Shaping a nanobody against a DUF6883 domain

The starting design is a nanobody, modelled against a DUF6883 domain-containing protein from Phenylobacterium sp.

Target: MRLPKGELAIVDDRKVIDYLLSSTHPIGRHKAQVFKSALGLTAEGAFFFKDELRRAAIEGEAEITGQDAYGVRFRIDFQLTLNSKTAVIRSAWLSPATDQPPVFLTAFVV

Starting nanobody: DVQLQASGGGSVQAGGSLRLSCVASQNISSFKILGWYRQVPGSQRERVALIAGSFIVYAGSVEGRFTISRDNAKNSIYLQMNNLKPEDSAVYYCRAASDPDYWGQGTQVTVSS

A model of the two together, with the target as the first chain:
Amino acid sequence: MRLPKGELAIVDDRKVIDYLLSSTHPIGRHKAQVFKSALGLTAEGAFFFKDELRRAAIEGEAEITGQDAYGVRFRIDFQLTLNSKTAVIRSAWLSPATDQPPVFLTAFVV
Amino acid sequence: DVQLQASGGGSVQAGGSLRLSCVASQNISSFKILGWYRQVPGSQRERVALIAGSFIVYAGSVEGRFTISRDNAKNSIYLQMNNLKPEDSAVYYCRAASDPDYWGQGTQVTVSS
Repeated sequence: MRLPKGELAIVDDRKVIDYLLSSTHPIGRHKAQVFKSALGLTAEGAFFFKDELRRAAIEGEAEITGQDAYGVRFRIDFQLTLNSKTAVIRSAWLSPATDQPPVFLTAFVV
Repeated sequence: DVQLQASGGGSVQAGGSLRLSCVASQNISSFKILGWYRQVPGSQRERVALIAGSFIVYAGSVEGRFTISRDNAKNSIYLQMNNLKPEDSAVYYCRAASDPDYWGQGTQVTVSS
């Protein structure tokens, strides 16, 4: 299925820059190392990665992974090619119970 | 509000070259995403080339043949297209991304065998 209101999806710049692609974040640096080794993707490519995440939210195949009082959680897997390398990225999204646009939670290389 | 004006399209034989230009109504140095996209009727718009901060990304089908560049002094984005093939025929759109995204009106490229 498609992510509900995916064209309005919110991707917080700080999650991408300061967590997922940050080499110095206490926890996120482990994901950042995998993005770097798998794709050569670092914080320098944060705007490219954000653009890819937003495209996945619009066009990607969404799968429900959970539901609670806060809303419905979705998984979207997509291919990303960068630096002549290709990886599958698993992204996680929250569609809030308040009928607001979906919000990016996290992503990692599968 | 940013306006983008695309130009430089035309008809060319296979193996030829074209240079697309896109002029912005304001300074392009502030945009984090600058790009060229193309679309044939009935298909989704596809990314051809992108400047994303310091990264430059090309579609695999055009890598080595096309070169994206920018001239901040002229508020312009360029696409140099060499060794053109019939499958490169499309309407080409430039993009400058902030919130919201800005798109040019498109310029037609037609490559004949």

Numbering runs sequentially along each chain, with no antibody scheme. The nanobody sits on a target helix, with Lys32 and Ile33 of CDR1 against its Phe47, and Ala52 and Val57 of CDR2 against its Phe48. Binder Phe55, also in CDR2, rests on the target's loop residues Glu44 and Gly45 and strand residue Leu82. Arg95 of CDR3 forms a salt bridge with target Asp51, while framework Arg47 pairs with target Glu52, close to the like charge of target Arg55.

All structures and outcomes here are computed, and none has been confirmed by experiment. Every mutation is in the binder, and each design is compared with its parent, the best design so far.

1. What happens in CDR2 with histidine in place of Leu50, methionine in place of Ala52 and histidine in place of Ser54? The design ranks far worse, and the model cannot place it reliably. Ala52 packed against target Phe48, which Leu50 grazed, so a longer or more polar neighbor may suit that ring poorly. No single mutation can be blamed.

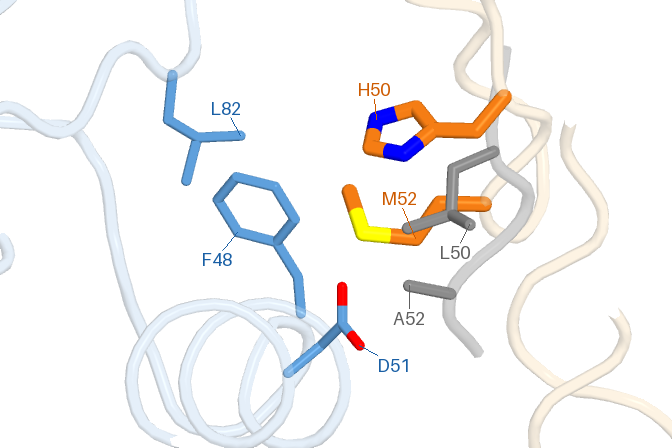
Methionine in place of Ala52 and histidine in place of Leu50 near target Phe48 and Asp51, with old side chains gray, new ones orange and target residues blue. Here and below, any dashes link polar atoms that lie close in one sampled model; the discussion ignores those that don't recur across predictions.

2. How about leucine in place of Ile33, asparagine in place of Phe55 and asparagine in place of Arg95? Predicted binding is greatly reduced, with no dependable pose. The mutations disturb packing on target Phe47, remove the ring over target Leu82 and take away the charge facing target Asp51. Any of these could matter.

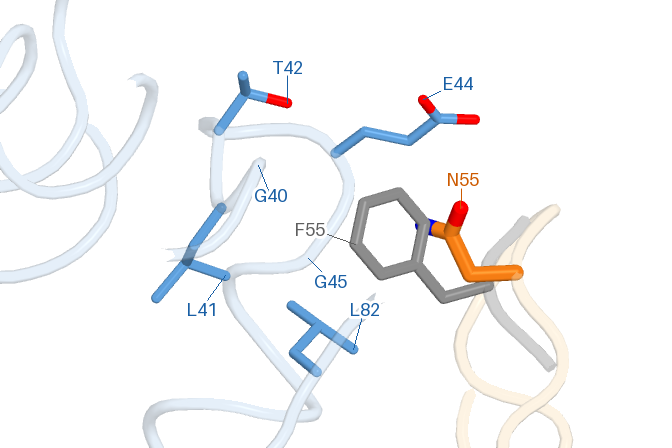
Asparagine in place of Phe55, overlaid near target Glu44, Gly45 and Leu82.

3. What does isoleucine in place of Asp99 do in CDR3? This design ranks better and becomes the parent. The aspartate had no consistent partner, whereas isoleucine packs on target Leu8 in a shifted pose. Target Arg54 now forms a salt bridge with binder Asp101 and a backbone hydrogen bond with binder Ser98, though it also nears binder Arg95. The gain may come from this whole rearrangement.

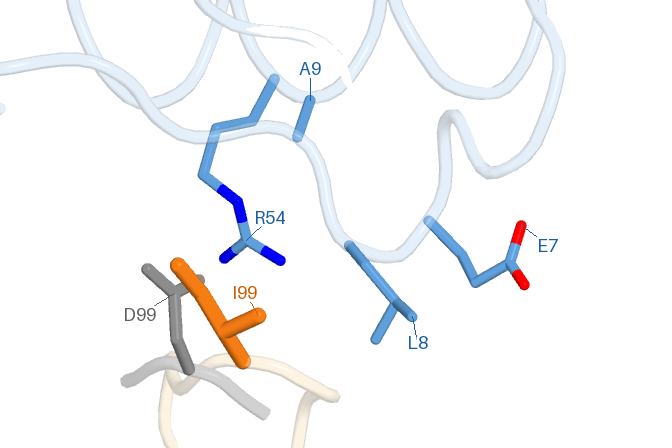
Isoleucine in place of Asp99, with target Leu8 and Arg54.

4. What follows from histidine in place of Ser54, leucine in place of Ser98 and aspartate in place of Ile99? Predicted binding improves, and this design takes over as parent. The pose moves again: Leu98 packs on target Lys50 and Asp51, and Asp99 forms salt bridges with target Lys50 and Arg54, while His54 has no steady partner. Binder Lys32 pairs with target Asp13, despite nearing target Lys50, and binder Leu50 replaces Ala52 against target Phe48. The leucine may favor a pose in which the once idle aspartate is useful.

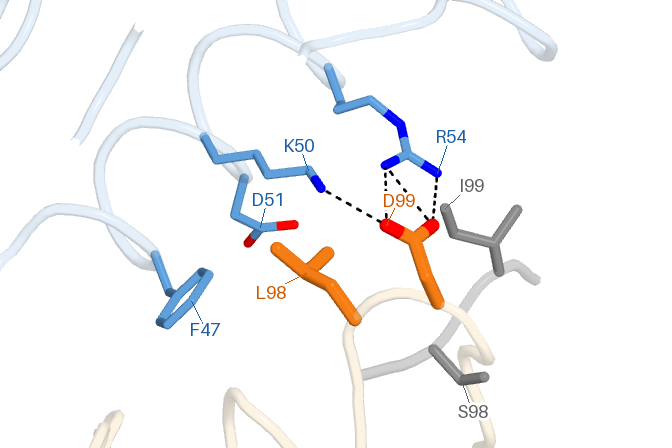
Leucine in place of Ser98 and aspartate in place of Ile99, with target Lys50, Asp51 and Arg54.

5. How does CDR1 respond to serine in place of Ile33? The mutation is computed to be strongly unfavorable. Isoleucine packed on target Phe47 and Asp51, but serine reaches only Phe47, and binder Leu50 and Leu98 lose some packing too. New polar contacts from binder Tyr37 and Arg47 to target Asp51 do not compensate, suggesting that nonpolar bulk matters here.

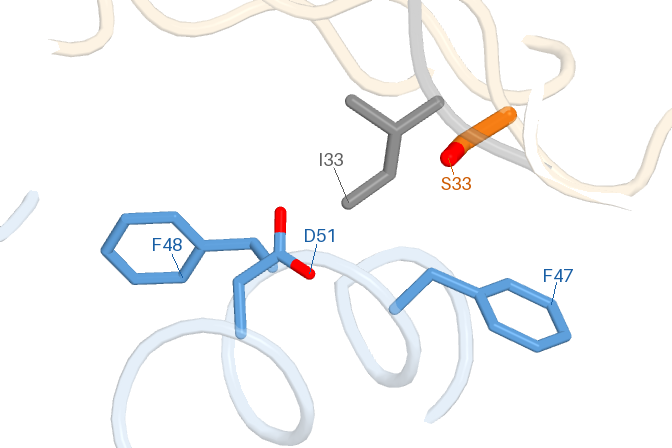
Serine in place of Ile33, with target Phe47, Phe48 and Asp51.

6. What about leucine in place of Arg95? By the model, the design is far less likely to bind, and its position is uncertain. Leucine cannot form the salt bridge with target Asp51. Since nothing else changed, the arginine looks like an anchor.

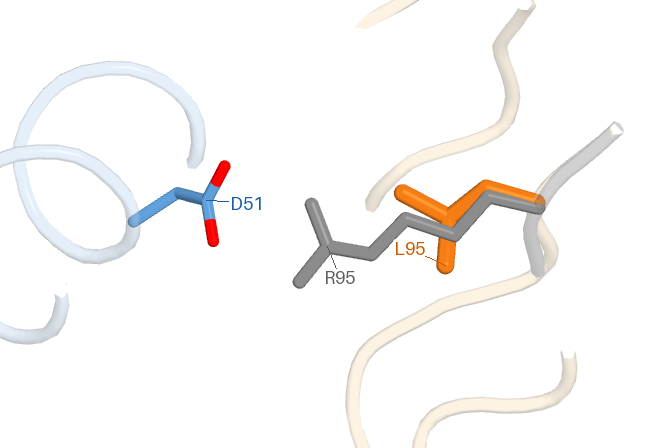
Leucine in place of Arg95, overlaid near target Asp51.

7. And leucine in place of Arg95 together with serine in place of His54 and glutamate in place of Asp101? This too ranks far worse, without a trustworthy pose. Neither His54 nor Asp101 held the target steadily in the parent, so losing the bridge to target Asp51 is explanation enough.

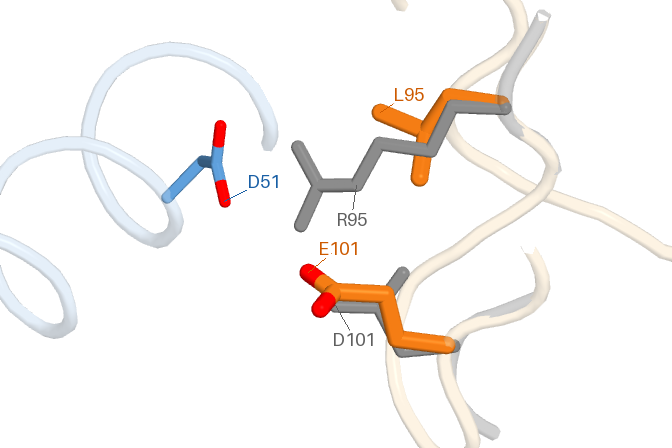
Leucine in place of Arg95 and glutamate in place of Asp101, overlaid near target Asp51.

8. What comes of arginine in place of Gly53, serine in place of His54 and isoleucine in place of Asp99? Predicted binding is reduced. The new arginine packs on target Phe47, but Ile99 merely leans on target Arg54, where aspartate paired with both it and Lys50. Binder Lys32 also leaves target Asp13. The lost charge pairs are the likely cost.

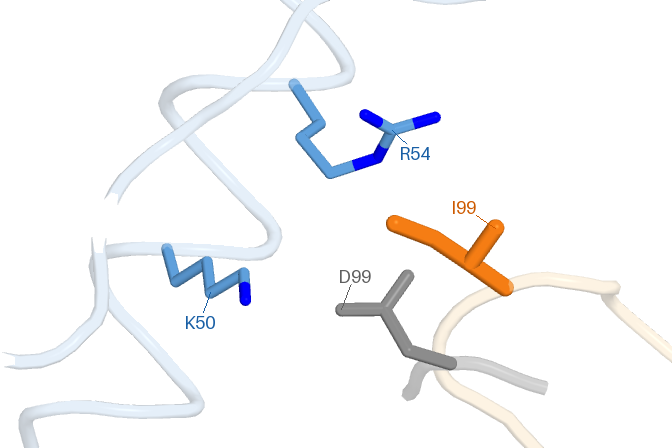
Isoleucine in place of Asp99, with target Lys50 and Arg54.

9. What does isoleucine in place of Asp99 do alone in this parent? It ranks worse. The same salt bridges disappear, including that of binder Lys32. This very mutation helped the starting design, so its value depends on context: with Leu98 present, position 99 faces positive charges that an acid appears to suit better.

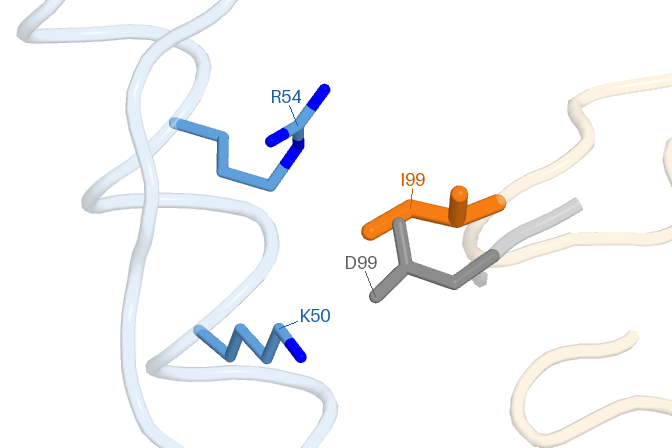
Isoleucine in place of Asp99 beside target Lys50 and Arg54.

10. And serine in place of His54, alone? Predicted binding is essentially unchanged, and the parent stays. Histidine had no lasting contact, and serine only brushes target Glu44. This points to the CDR3 mutations as the source of the fourth design's gain.

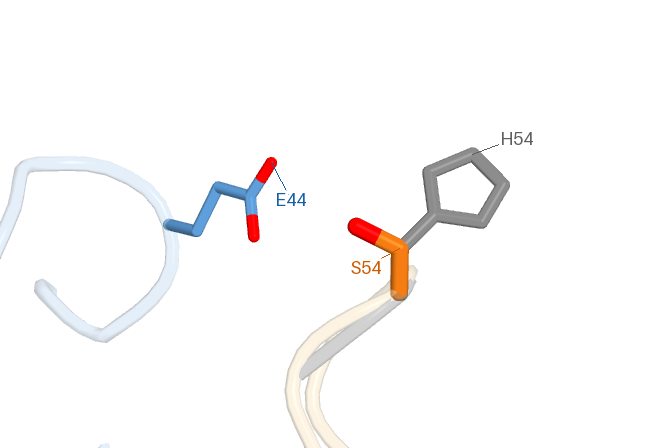
Serine in place of His54, with target Glu44.

11. How does CDR3 fare with leucine in place of Arg95, glycine in place of Leu98 and isoleucine in place of Asp99? The combination is computed to be highly unfavorable, and no convincing pose emerges. It strips away the side chains that engaged target Lys50, Asp51 and Arg54, although the Arg95 mutation alone was already as disruptive to the pose.

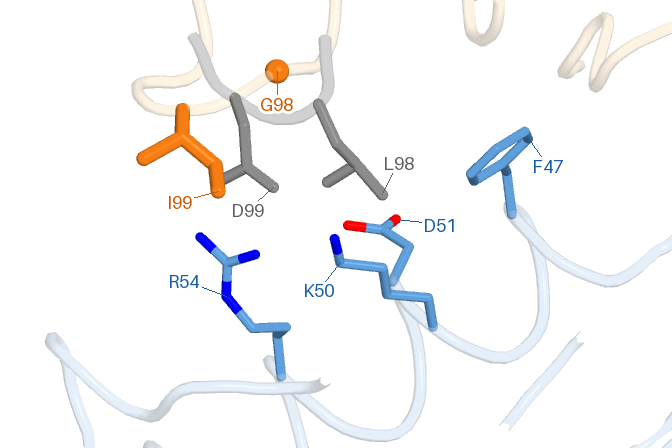
Glycine in place of Leu98 and isoleucine in place of Asp99, overlaid near target Lys50, Asp51 and Arg54.

12. What of methionine in place of Ile33, serine in place of His54 and serine in place of Ala97? The design ranks worse. Methionine keeps the packing on target Phe47 and Asp51, and position 97 has no steady target contact either way, so the contacts do not explain the drop. Perhaps flexible methionine fits less snugly than branched isoleucine, but Ser97 could also be responsible.

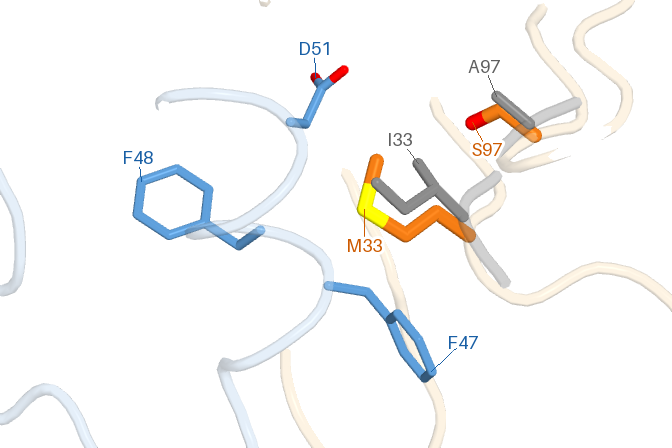
Methionine in place of Ile33 and serine in place of Ala97, with target Phe47 and Asp51.

13. What is the effect of phenylalanine in place of Leu98? The model finds it less likely to bind. The ring reaches target Phe47 and Arg54 as well as Lys50 and Asp51, yet binder Leu50 comes off target Phe48. A bigger side chain may touch more while seating its neighbors less well.

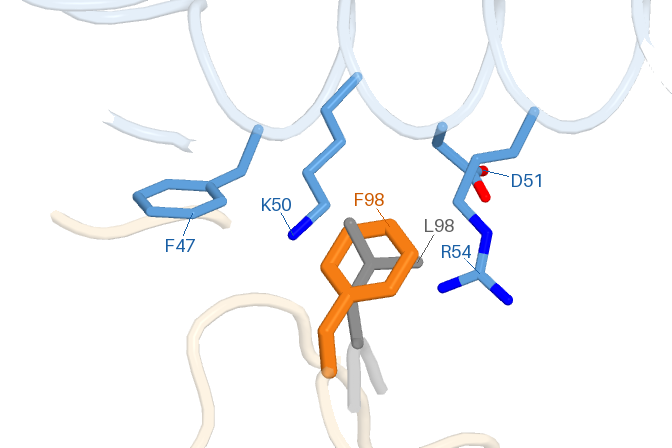
Phenylalanine in place of Leu98, with target Phe47, Lys50, Asp51 and Arg54.

14. Where do tyrosine in place of Phe55, serine in place of Leu98 and serine in place of Asp99 lead? Predicted binding falls sharply. In an altered pose, tyrosine hydrogen-bonds to the backbone of target Gly40 and keeps Gly45 and Leu82, but loses Glu44 and Phe48. Neither serine holds the target, and binder Lys32 parts from target Asp13. The CDR3 losses could account for this, so tyrosine's own effect is unresolved.

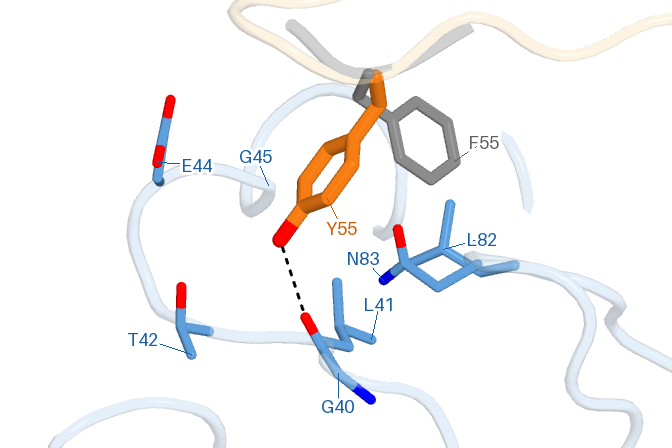
Tyrosine in place of Phe55, with target Gly40, Gly45 and Leu82.

15. What about valine in place of Ala52, arginine in place of Phe55 and valine in place of Leu98? The design ranks far below the parent and cannot be placed with confidence. Arginine brings charge to the largely nonpolar patch around target Phe48 and Leu82, and Val98 may be too short to cover target Lys50. Their separate effects are unknown.

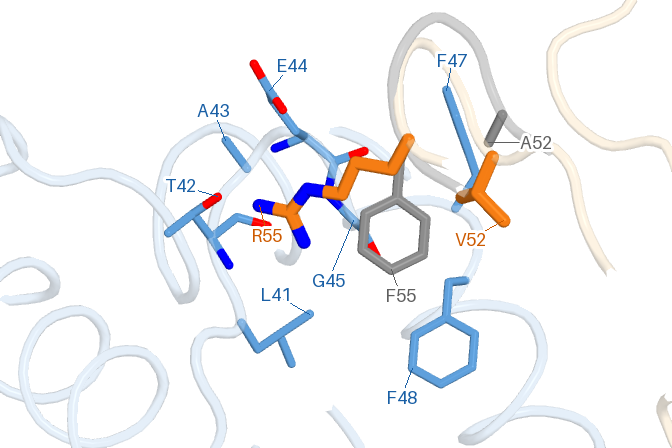
Arginine in place of Phe55 and valine in place of Ala52, overlaid near target Glu44, Gly45 and Phe48.

16. What happens with tyrosine in place of Lys32, tyrosine in place of Ile33 and histidine in place of Phe55? These are computed to be very unfavorable together, leaving the pose unresolved. The charge facing target Asp13 is gone, the tyrosines may crowd target Phe47, and histidine is more polar than the ring it replaces.

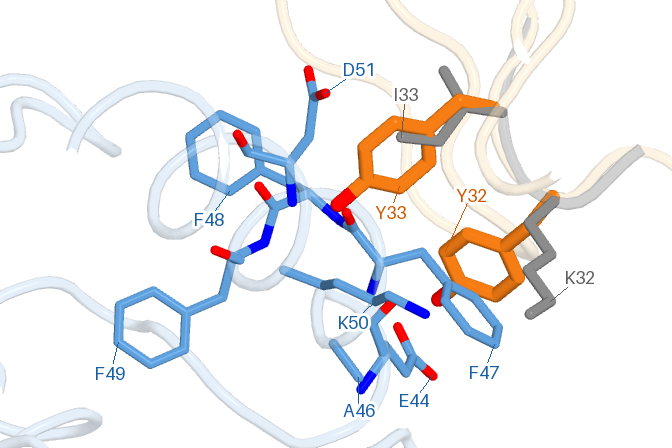
Tyrosines in place of Lys32 and Ile33, overlaid near target Phe47, Lys50 and Asp51.

17. What does serine in place of Leu98 do by itself? Predicted binding is much reduced. Serine does not keep the packing on target Lys50 and Asp51, and farther away, binder Leu50 and Val57 lose target Phe48 and Leu82 respectively. Leucine therefore seems to help seat CDR2 as well as its own loop.

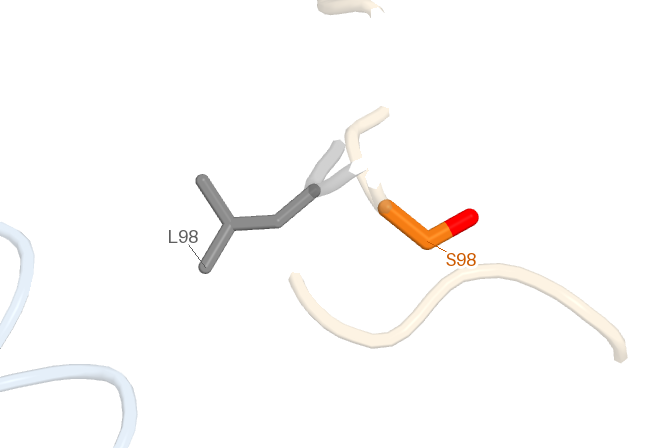
Serine in place of Leu98, with no target residue near enough to draw.

18. And tryptophan in place of Ile33, tyrosine in place of Phe55 and serine in place of Leu98? This ranks far worse, with no reliable placement. Serine at 98 was costly alone, and tryptophan may also be too large for the space beside target Phe47 and Asp51.

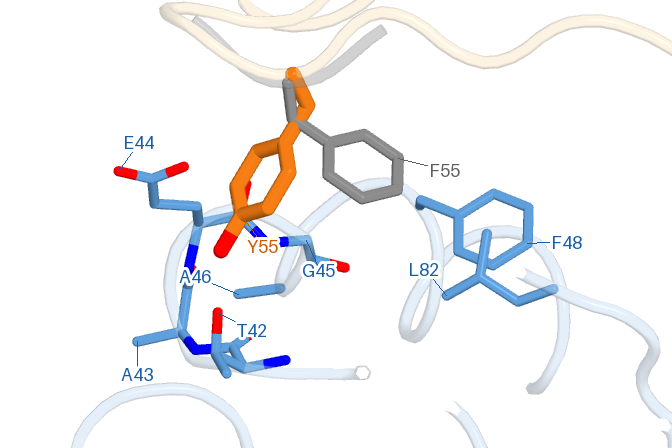
Tyrosine in place of Phe55, overlaid near target Gly45, Phe48 and Leu82.

The best design overall is the fourth, with histidine in place of Ser54 and leucine in place of Ser98. It ranks far better than the start, and its interface is predicted with confidence.

Final nanobody: DVQLQASGGGSVQAGGSLRLSCVASQNISSFKILGWYRQVPGSQRERVALIAGHFIVYAGSVEGRFTISRDNAKNSIYLQMNNLKPEDSAVYYCRAALDPDYWGQGTQVTVSS

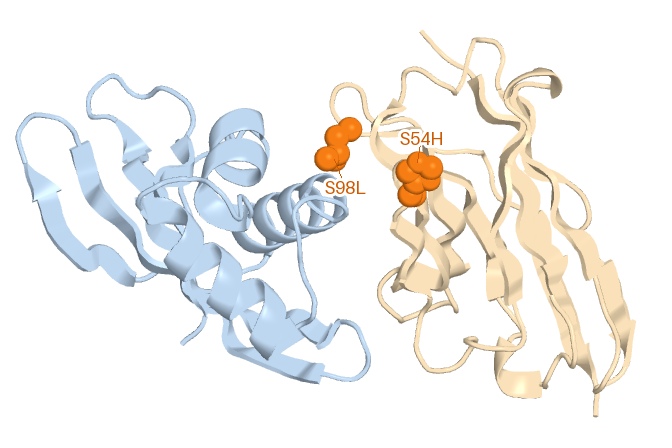
The final complex, with the target pale blue, the binder pale orange and the side chains changed from the start as orange spheres.

So what does this target want? The predictions favor a binder that combines nonpolar packing with matched charges along the helix from Phe47 to Arg54. Single mutations support arginine at binder position 95 for target Asp51, isoleucine at 33 against target Phe47, and leucine at 98 across target Lys50 and Asp51. With that leucine present, they favor aspartate at 99 for target Lys50 and Arg54.

The model also places binder Leu50, Phe55 and Val57 over the target's Phe48 and Leu82 patch, and pairs binder Lys32 and Arg47 with target Asp13 and Glu52, though none of these was mutated alone. Binder position 54 accepts serine or histidine. The predictions argue against removing the charge at 95 or 99, shrinking 33 or 98 to serine, or enlarging 98 to phenylalanine.